Target, a bacterial SCP orthologue domain-containing protein from the Terrabacteria group: MGKARIPDEVGSAAVSAATGDFDAASRDTRASAVRWLLQRLADEAPGNSVEVRVPPFGAVQCIEGPGHTRGTPPNVVEMDARTWLQLATGTLAWADGLATARIHASGQRADLSAHVPVR

Starting nanobody (VHH): DVQLVESGGGLVQPGGSLRLSCAASGFTESILFEGWFRQAPGKEREFIGAIFVFFGYPHYAVSEKGRFTISRDNSKNTLYLQMNSLRPEDTAVYYCAAVVVPPKEEEDELLEYWGQGTLVTVSS

Co-folded model of the target and the binder:
Amino acid sequence: MGKARIPDEVGSAAVSAATGDFDAASRDTRASAVRWLLQRLADEAPGNSVEVRVPPFGAVQCIEGPGHTRGTPPNVVEMDARTWLQLATGTLAWADGLATARIHASGQRADLSAHVPVR
Amino acid sequence: DVQLVESGGGLVQPGGSLRLSCAASGFTESILFEGWFRQAPGKEREFIGAIFVFFGYPHYAVSEKGRFTISRDNSKNTLYLQMNSLRPEDTAVYYCAAVVVPPKEEEDELLEYWGQGTLVTVSS
């Protein structure tokens, strides 16, 4: 058995709850929403060139290119859970997230604009 | 042997200040997110704030009213919580927690580590 994956029914319900009222959502609901959307990003843009981090809940490697050891990436994208949910569901544009410092990116390939919103 | 050790708790009068420390040791992975939580008697654990360690950016709970400041000394691997203008409702056990990227096997879930906690009592 490989690593556990979040079923679509669970993930989509968590996303609906957490985007509906983020502050009222439980920690588990926020975690499921964040992780399910990260799982989908990694599935749709597989690779090891960019590490996307949404502490405290999750991180994935994605996007084709030169790989790196997880935890020591040359390309990092980092944001909080509220920002990730908005970015991944399309209510926050990538450029706006960067301009308002809600999204932090380091490295020449640290660009999710072609991969968000997540399908 | 990974450890988070809180210190600096104690008894303080209302309006006083305390600085808590959390020394991290034994981590082989980089700490991504390190923060403070507290648990008052009979209540659920409450997030206070954290630092996104890679970018050095603090993030505070929405309910935080600006009395607390989080900082980190990366050369000492030590997280701090400066608490000012303390009130009786700040009485709680304060916990340090750290989040790391797991080695290769877990892509979407981060590892959490917790300290044993340090008691802060603000006399009423």

The nanobody's CDR2 lies against target strands carrying V76, E78 and H104. CDR1 and CDR3 meet at the target's P55–P56 loop, and CDR3 also reaches the target's helical R27 and R35 and its loop residue R70. Numbering is sequential along each chain, not by an antibody scheme, and all mutations are in the binder. Every structure and binding outcome here comes from computation rather than experiment.

## Trial 1: L32W

L32W is predicted to be deleterious, so the start remains the incumbent, the best design so far. In CDR1, L32 rests against target R53. The tryptophan variant has no reliable pose, possibly because the indole is too bulky here.

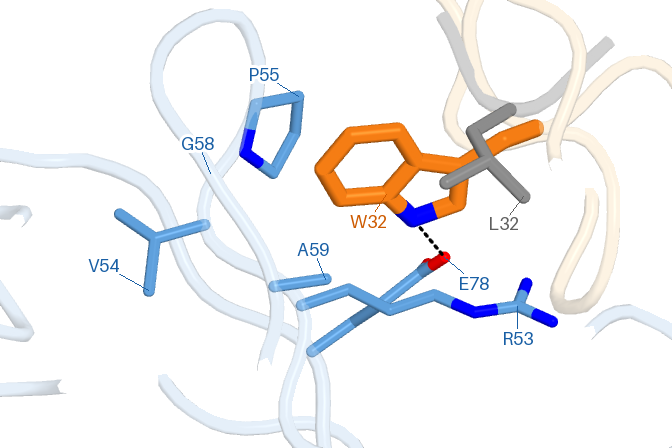
L32W near target R53, P55 and E78, with the old side chain gray, the new one orange and target residues blue. These views use one predicted model apiece and draw its polar contacts as dashes; the text goes by what most predictions agree on, which may be fewer bonds.

## Trial 2: Y57S

With Y57S, predicted affinity is far lower. The CDR2 tyrosine packs against target H104, and the variant cannot be placed confidently. Serine is probably too short to reach the histidine ring.

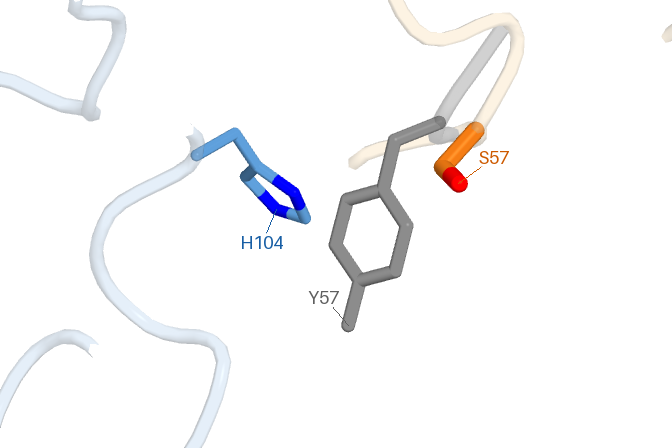
Y57S beside target H104, with the variant laid onto the earlier design's pose.

## Trial 3: L110G

L110G reduces predicted binding. This CDR3 leucine covers target P55, P56, F57 and G58. The variant's pose is uncertain, but glycine would leave that largely nonpolar patch bare and may loosen CDR3.

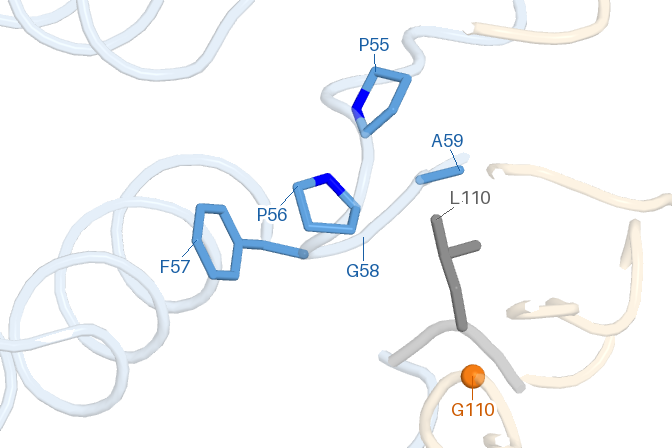
L110G beside the target stretch from P55 to A59.

## Trial 4: E112D

The predicted effect of E112D is strongly negative. E112 in CDR3 forms a salt bridge with target R27, and no dependable pose emerges with aspartate. The charge is the same but the side chain is one methylene shorter, which suggests that reach matters.

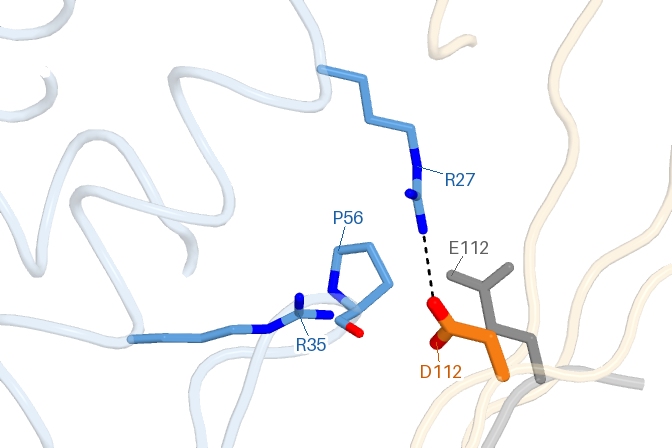
E112D with target R27, R35 and P56.

## Trial 5: L32Q and V101L

The variant carrying L32Q and V101L is predicted to bind more weakly. In the incumbent, L32 touches target R53 and the CDR3 residue V101 touches target R70. With both changed and the pose unresolved, neither mutation can be singled out.

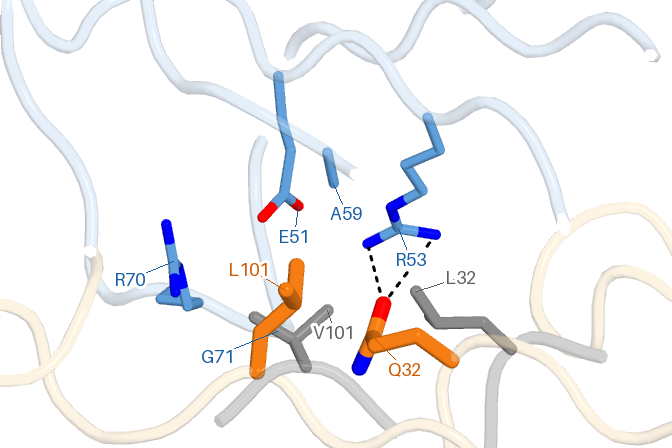
L32Q and V101L near target E51, R53 and R70.

## Trial 6: F52W

F52W lowers predicted affinity. In CDR2, F52 sits among target P55, E78, M79 and D80. Tryptophan keeps the aromatic character but gives no trustworthy pose, so the larger ring may not fit.

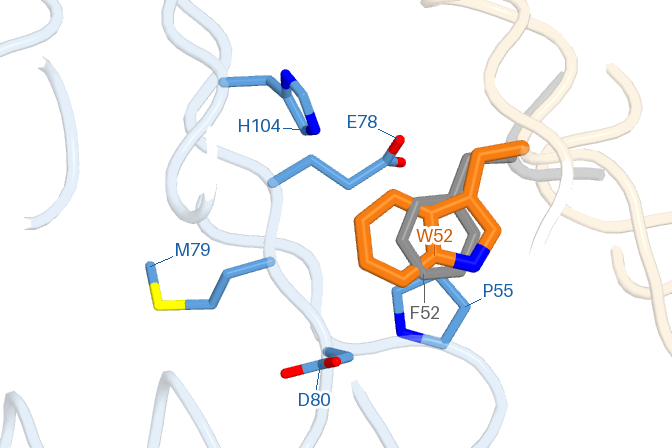
F52W among target P55, E78, M79 and D80.

## Trial 7: F54Q

F54Q is predicted to be strongly deleterious. The CDR2 phenylalanine lies on target V76, while the glutamine's position is uncertain. A polar amide is probably a poor partner for a valine side chain, which offers no hydrogen bonds.

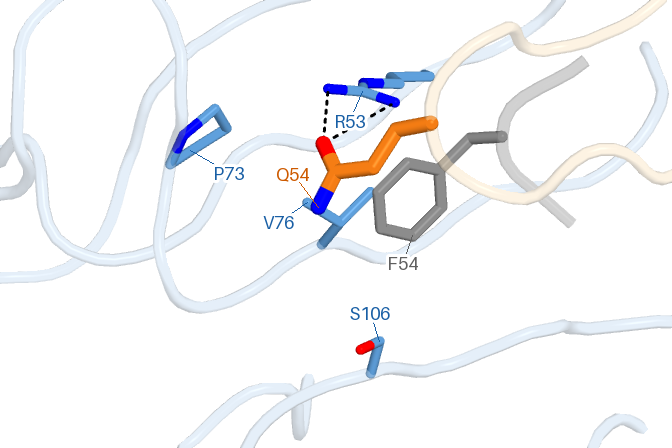
F54Q near target R53, V76 and S106.

## Trial 8: F55D

Predicted binding is greatly reduced by F55D. Binder F55 spans target V76, E78, H104, A105 and S106. The variant has no clear binding mode, and likely reasons are the loss of that broad ring contact and a negative charge near target E78.

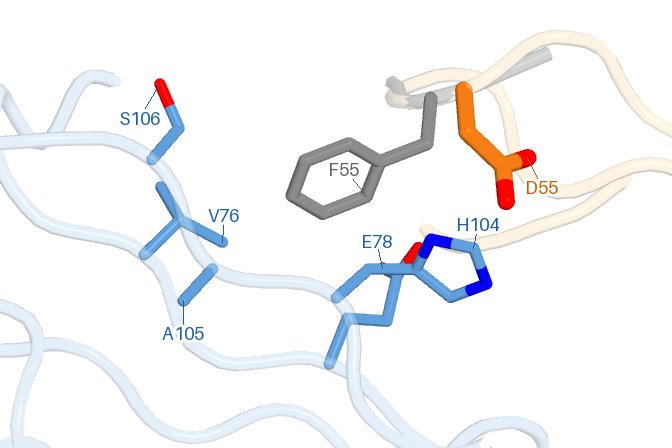
F55D laid onto the earlier design's pose, with target V76, E78 and H104 to S106.

## Trial 9: F52R

F52R has a negative predicted effect. Arginine could in principle pair with target E78 or D80, both of which the phenylalanine touches, yet no convincing complex results. Ring packing against target P55 and M79 may matter more than complementary charge.

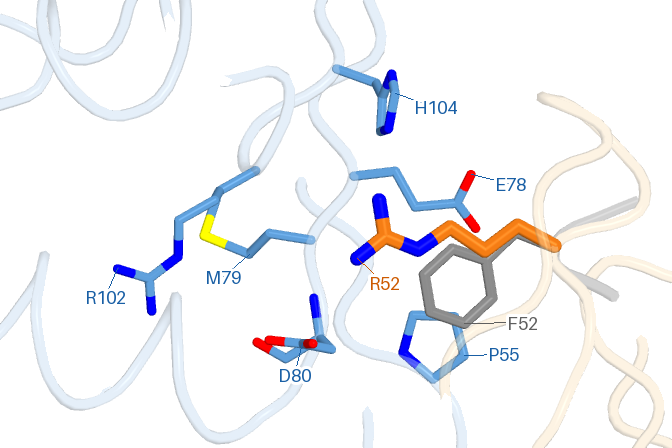
F52R with target P55, E78, M79 and D80.

## Trial 10: E105W and D108M

Together, E105W and D108M are predicted to be beneficial, and this CDR3 variant becomes the incumbent. Binder E105 has no steady contact, whereas W105 packs against target Q61. Binder D108 only grazes target F57 to V60 and R70, whereas M108 settles against target R35 and V60.

Methionine plausibly suits the valine and the aliphatic part of the arginine, although this trial cannot divide the credit. The predicted gain comes despite binder F52 losing contact with target M79, and binder H59 with target D80.

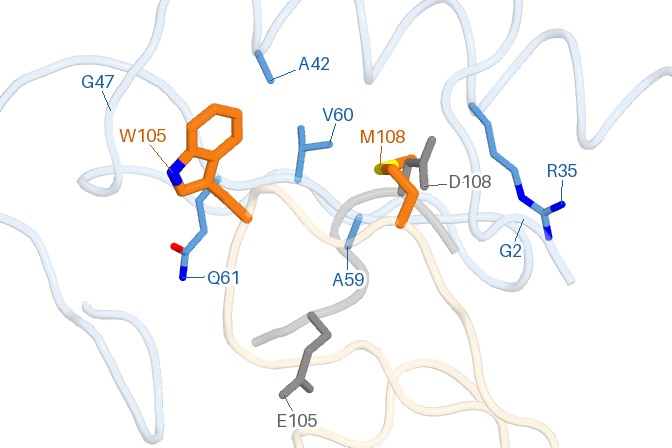
E105W and D108M near target R35, V60 and Q61.

## Trial 11: V101L

V101L on its own raises predicted affinity and is carried forward. In this incumbent the valine has no consistent target contact. Leucine reaches target R70, probably thanks to its extra length, and binder P102 now touches that arginine too. This points toward L32Q as the problem in trial 5, though the backgrounds differ.

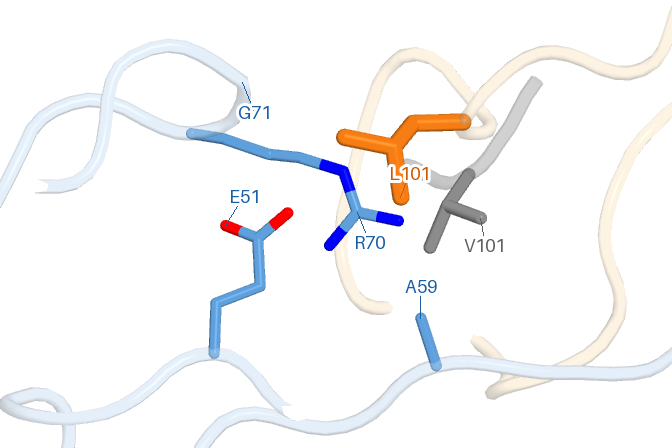
V101L with target E51, A59, R70 and G71.

## Trial 12: W105E

W105E, a return to the starting residue, improves predicted binding and is kept. The tryptophan touches target E51, V60, Q61 and R70 and hydrogen-bonds to Q61. Glutamate instead lies against target R70 and hydrogen-bonds to its backbone. Binder L110 gains a backbone-to-backbone hydrogen bond with target F57, while binder P102 loses its packing on target R70.

The indole's wider footprint thus appears to bring no advantage. That suggests D108M drives the gain in trial 10, although it is never tried alone.

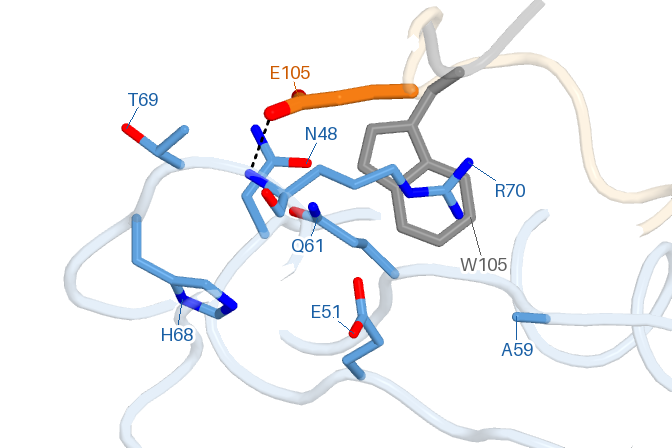
W105E near target E51, Q61 and R70.

## Trial 13: Y57F

The Y57F variant is predicted to bind more weakly than the incumbent. Both rings pack against target H104, so the contacts do not explain why losing the hydroxyl matters.

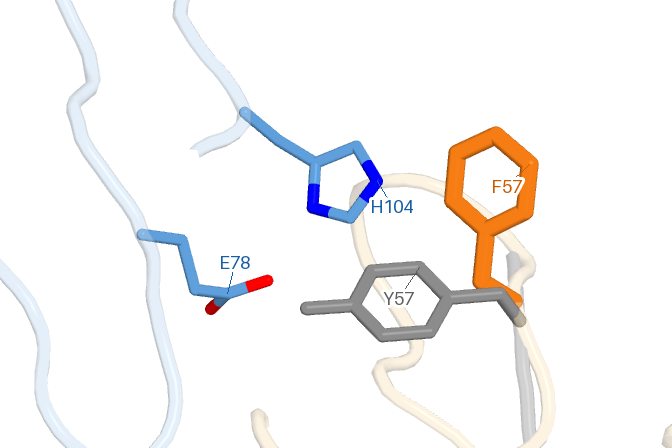
Y57F beside target E78 and H104.

## Trial 14: F52L and L110K

Combining F52L with L110K makes predicted affinity much lower. Both original residues touch target P55, with binder F52 extending to target E78 through D80 and binder L110 to target P56 through G58. The variant cannot be positioned with confidence. Losing the ring, burying a lysine charge, or both could be responsible.

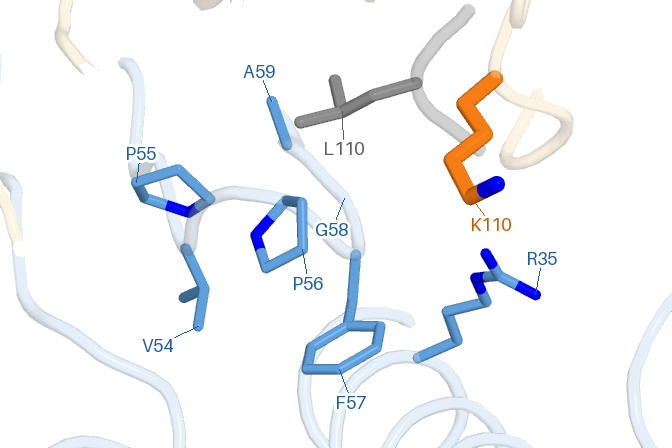
L110K with target R35 and the stretch from V54 to A59.

## Trial 15: Y57Q

Y57Q is predicted to be deleterious. Glutamine still reaches target H104, but binder F33 loses its contact with target P56. A flexible amide may support this side of the interface less well than the tyrosine ring does.

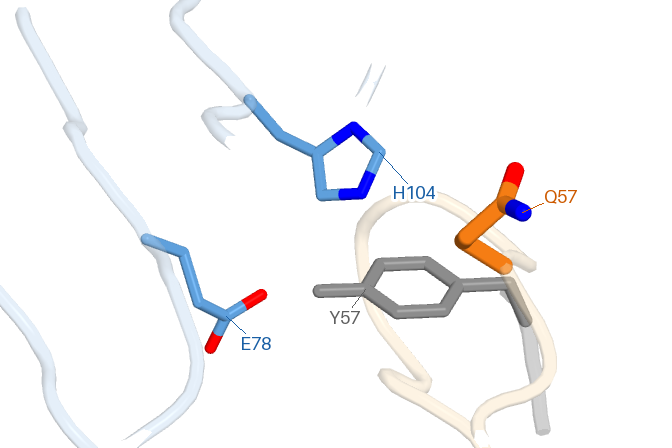
Y57Q next to target E78 and H104.

## Trial 16: Y57L and E109D

With Y57L and E109D, predicted binding is reduced. Leucine keeps the contact with target H104, and aspartate keeps both the packing and the salt bridge with target R35. Elsewhere, binder E105 stops packing against target R70. These contacts do not show which mutation is responsible.

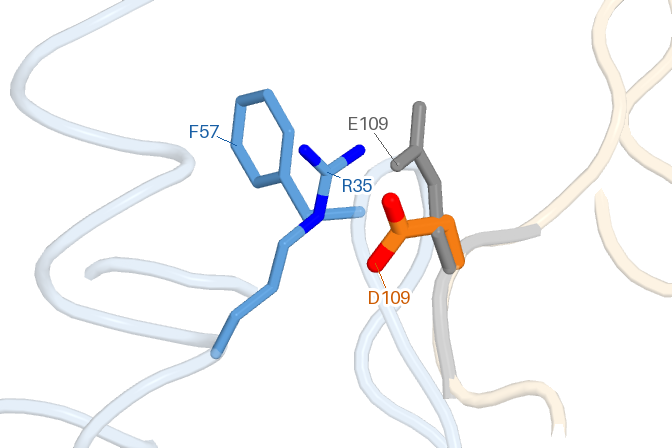
E109D with target R35 and F57.

## Trial 17: V99F

The predicted effect of V99F is positive, and it joins the incumbent. Both residues touch target P56 from CDR3, but an aromatic face probably covers the proline ring better. Binder P102 also gains a hydrogen bond from its backbone to target R70.

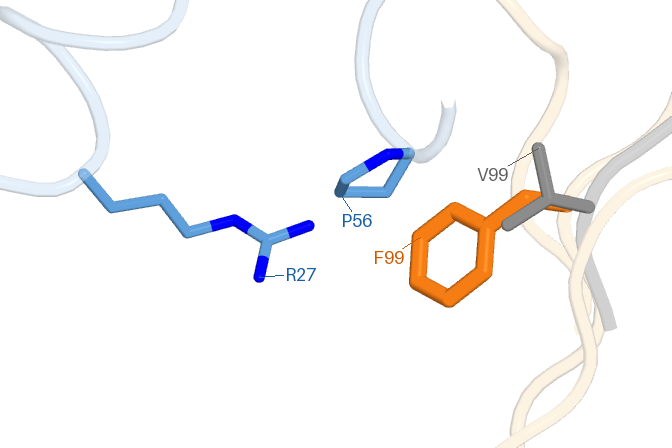
V99F near target R27 and P56.

The best design overall carries V99F, V101L and D108M, and is predicted to bind far more tightly than the start, with a confidently modelled interface.

Final sequence: DVQLVESGGGLVQPGGSLRLSCAASGFTESILFEGWFRQAPGKEREFIGAIFVFFGYPHYAVSEKGRFTISRDNSKNTLYLQMNSLRPEDTAVYYCAAFVLPPKEEEMELLEYWGQGTLVTVSS

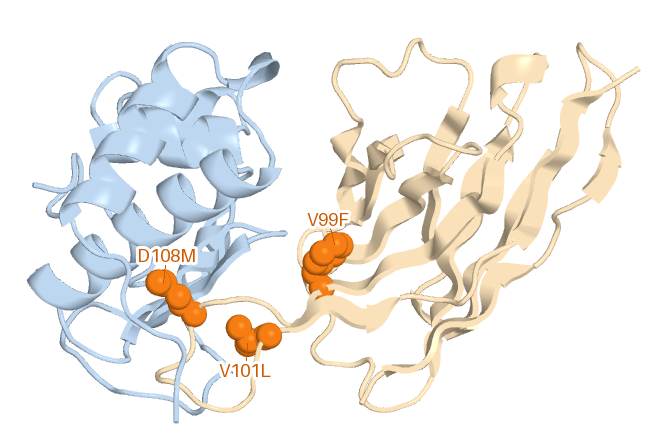
The final complex, with the target pale blue, the binder pale orange and the side chains that differ from the start as orange spheres.

Against this target, the predictions favor hydrophobic cover of its P55–G58 stretch, supplied by binder F33, F52, F99 and L110. On the target strands bearing V76 and H104, they favor binder F54, F55 and Y57, with tyrosine ahead of serine, glutamine and even phenylalanine at 57. Leucine is the best tested option at binder position 32, against target R53.

In CDR3, the favored design has longer nonpolar side chains at 101, where leucine meets target E51 and R70, and at 108, where methionine meets target R35, Q39 and V60. Binder glutamates engage the target's arginines: E112 pairs with R27, E109 pairs with R35, and E105 hydrogen-bonds to the backbone of R70.

The predictions argue against replacing binder F54, F55, Y57 or L110 with small or polar residues, putting arginine at 52, or shortening E112 to aspartate. They do not reward bulk alone either, since tryptophan is disfavored at binder positions 32, 52 and 105.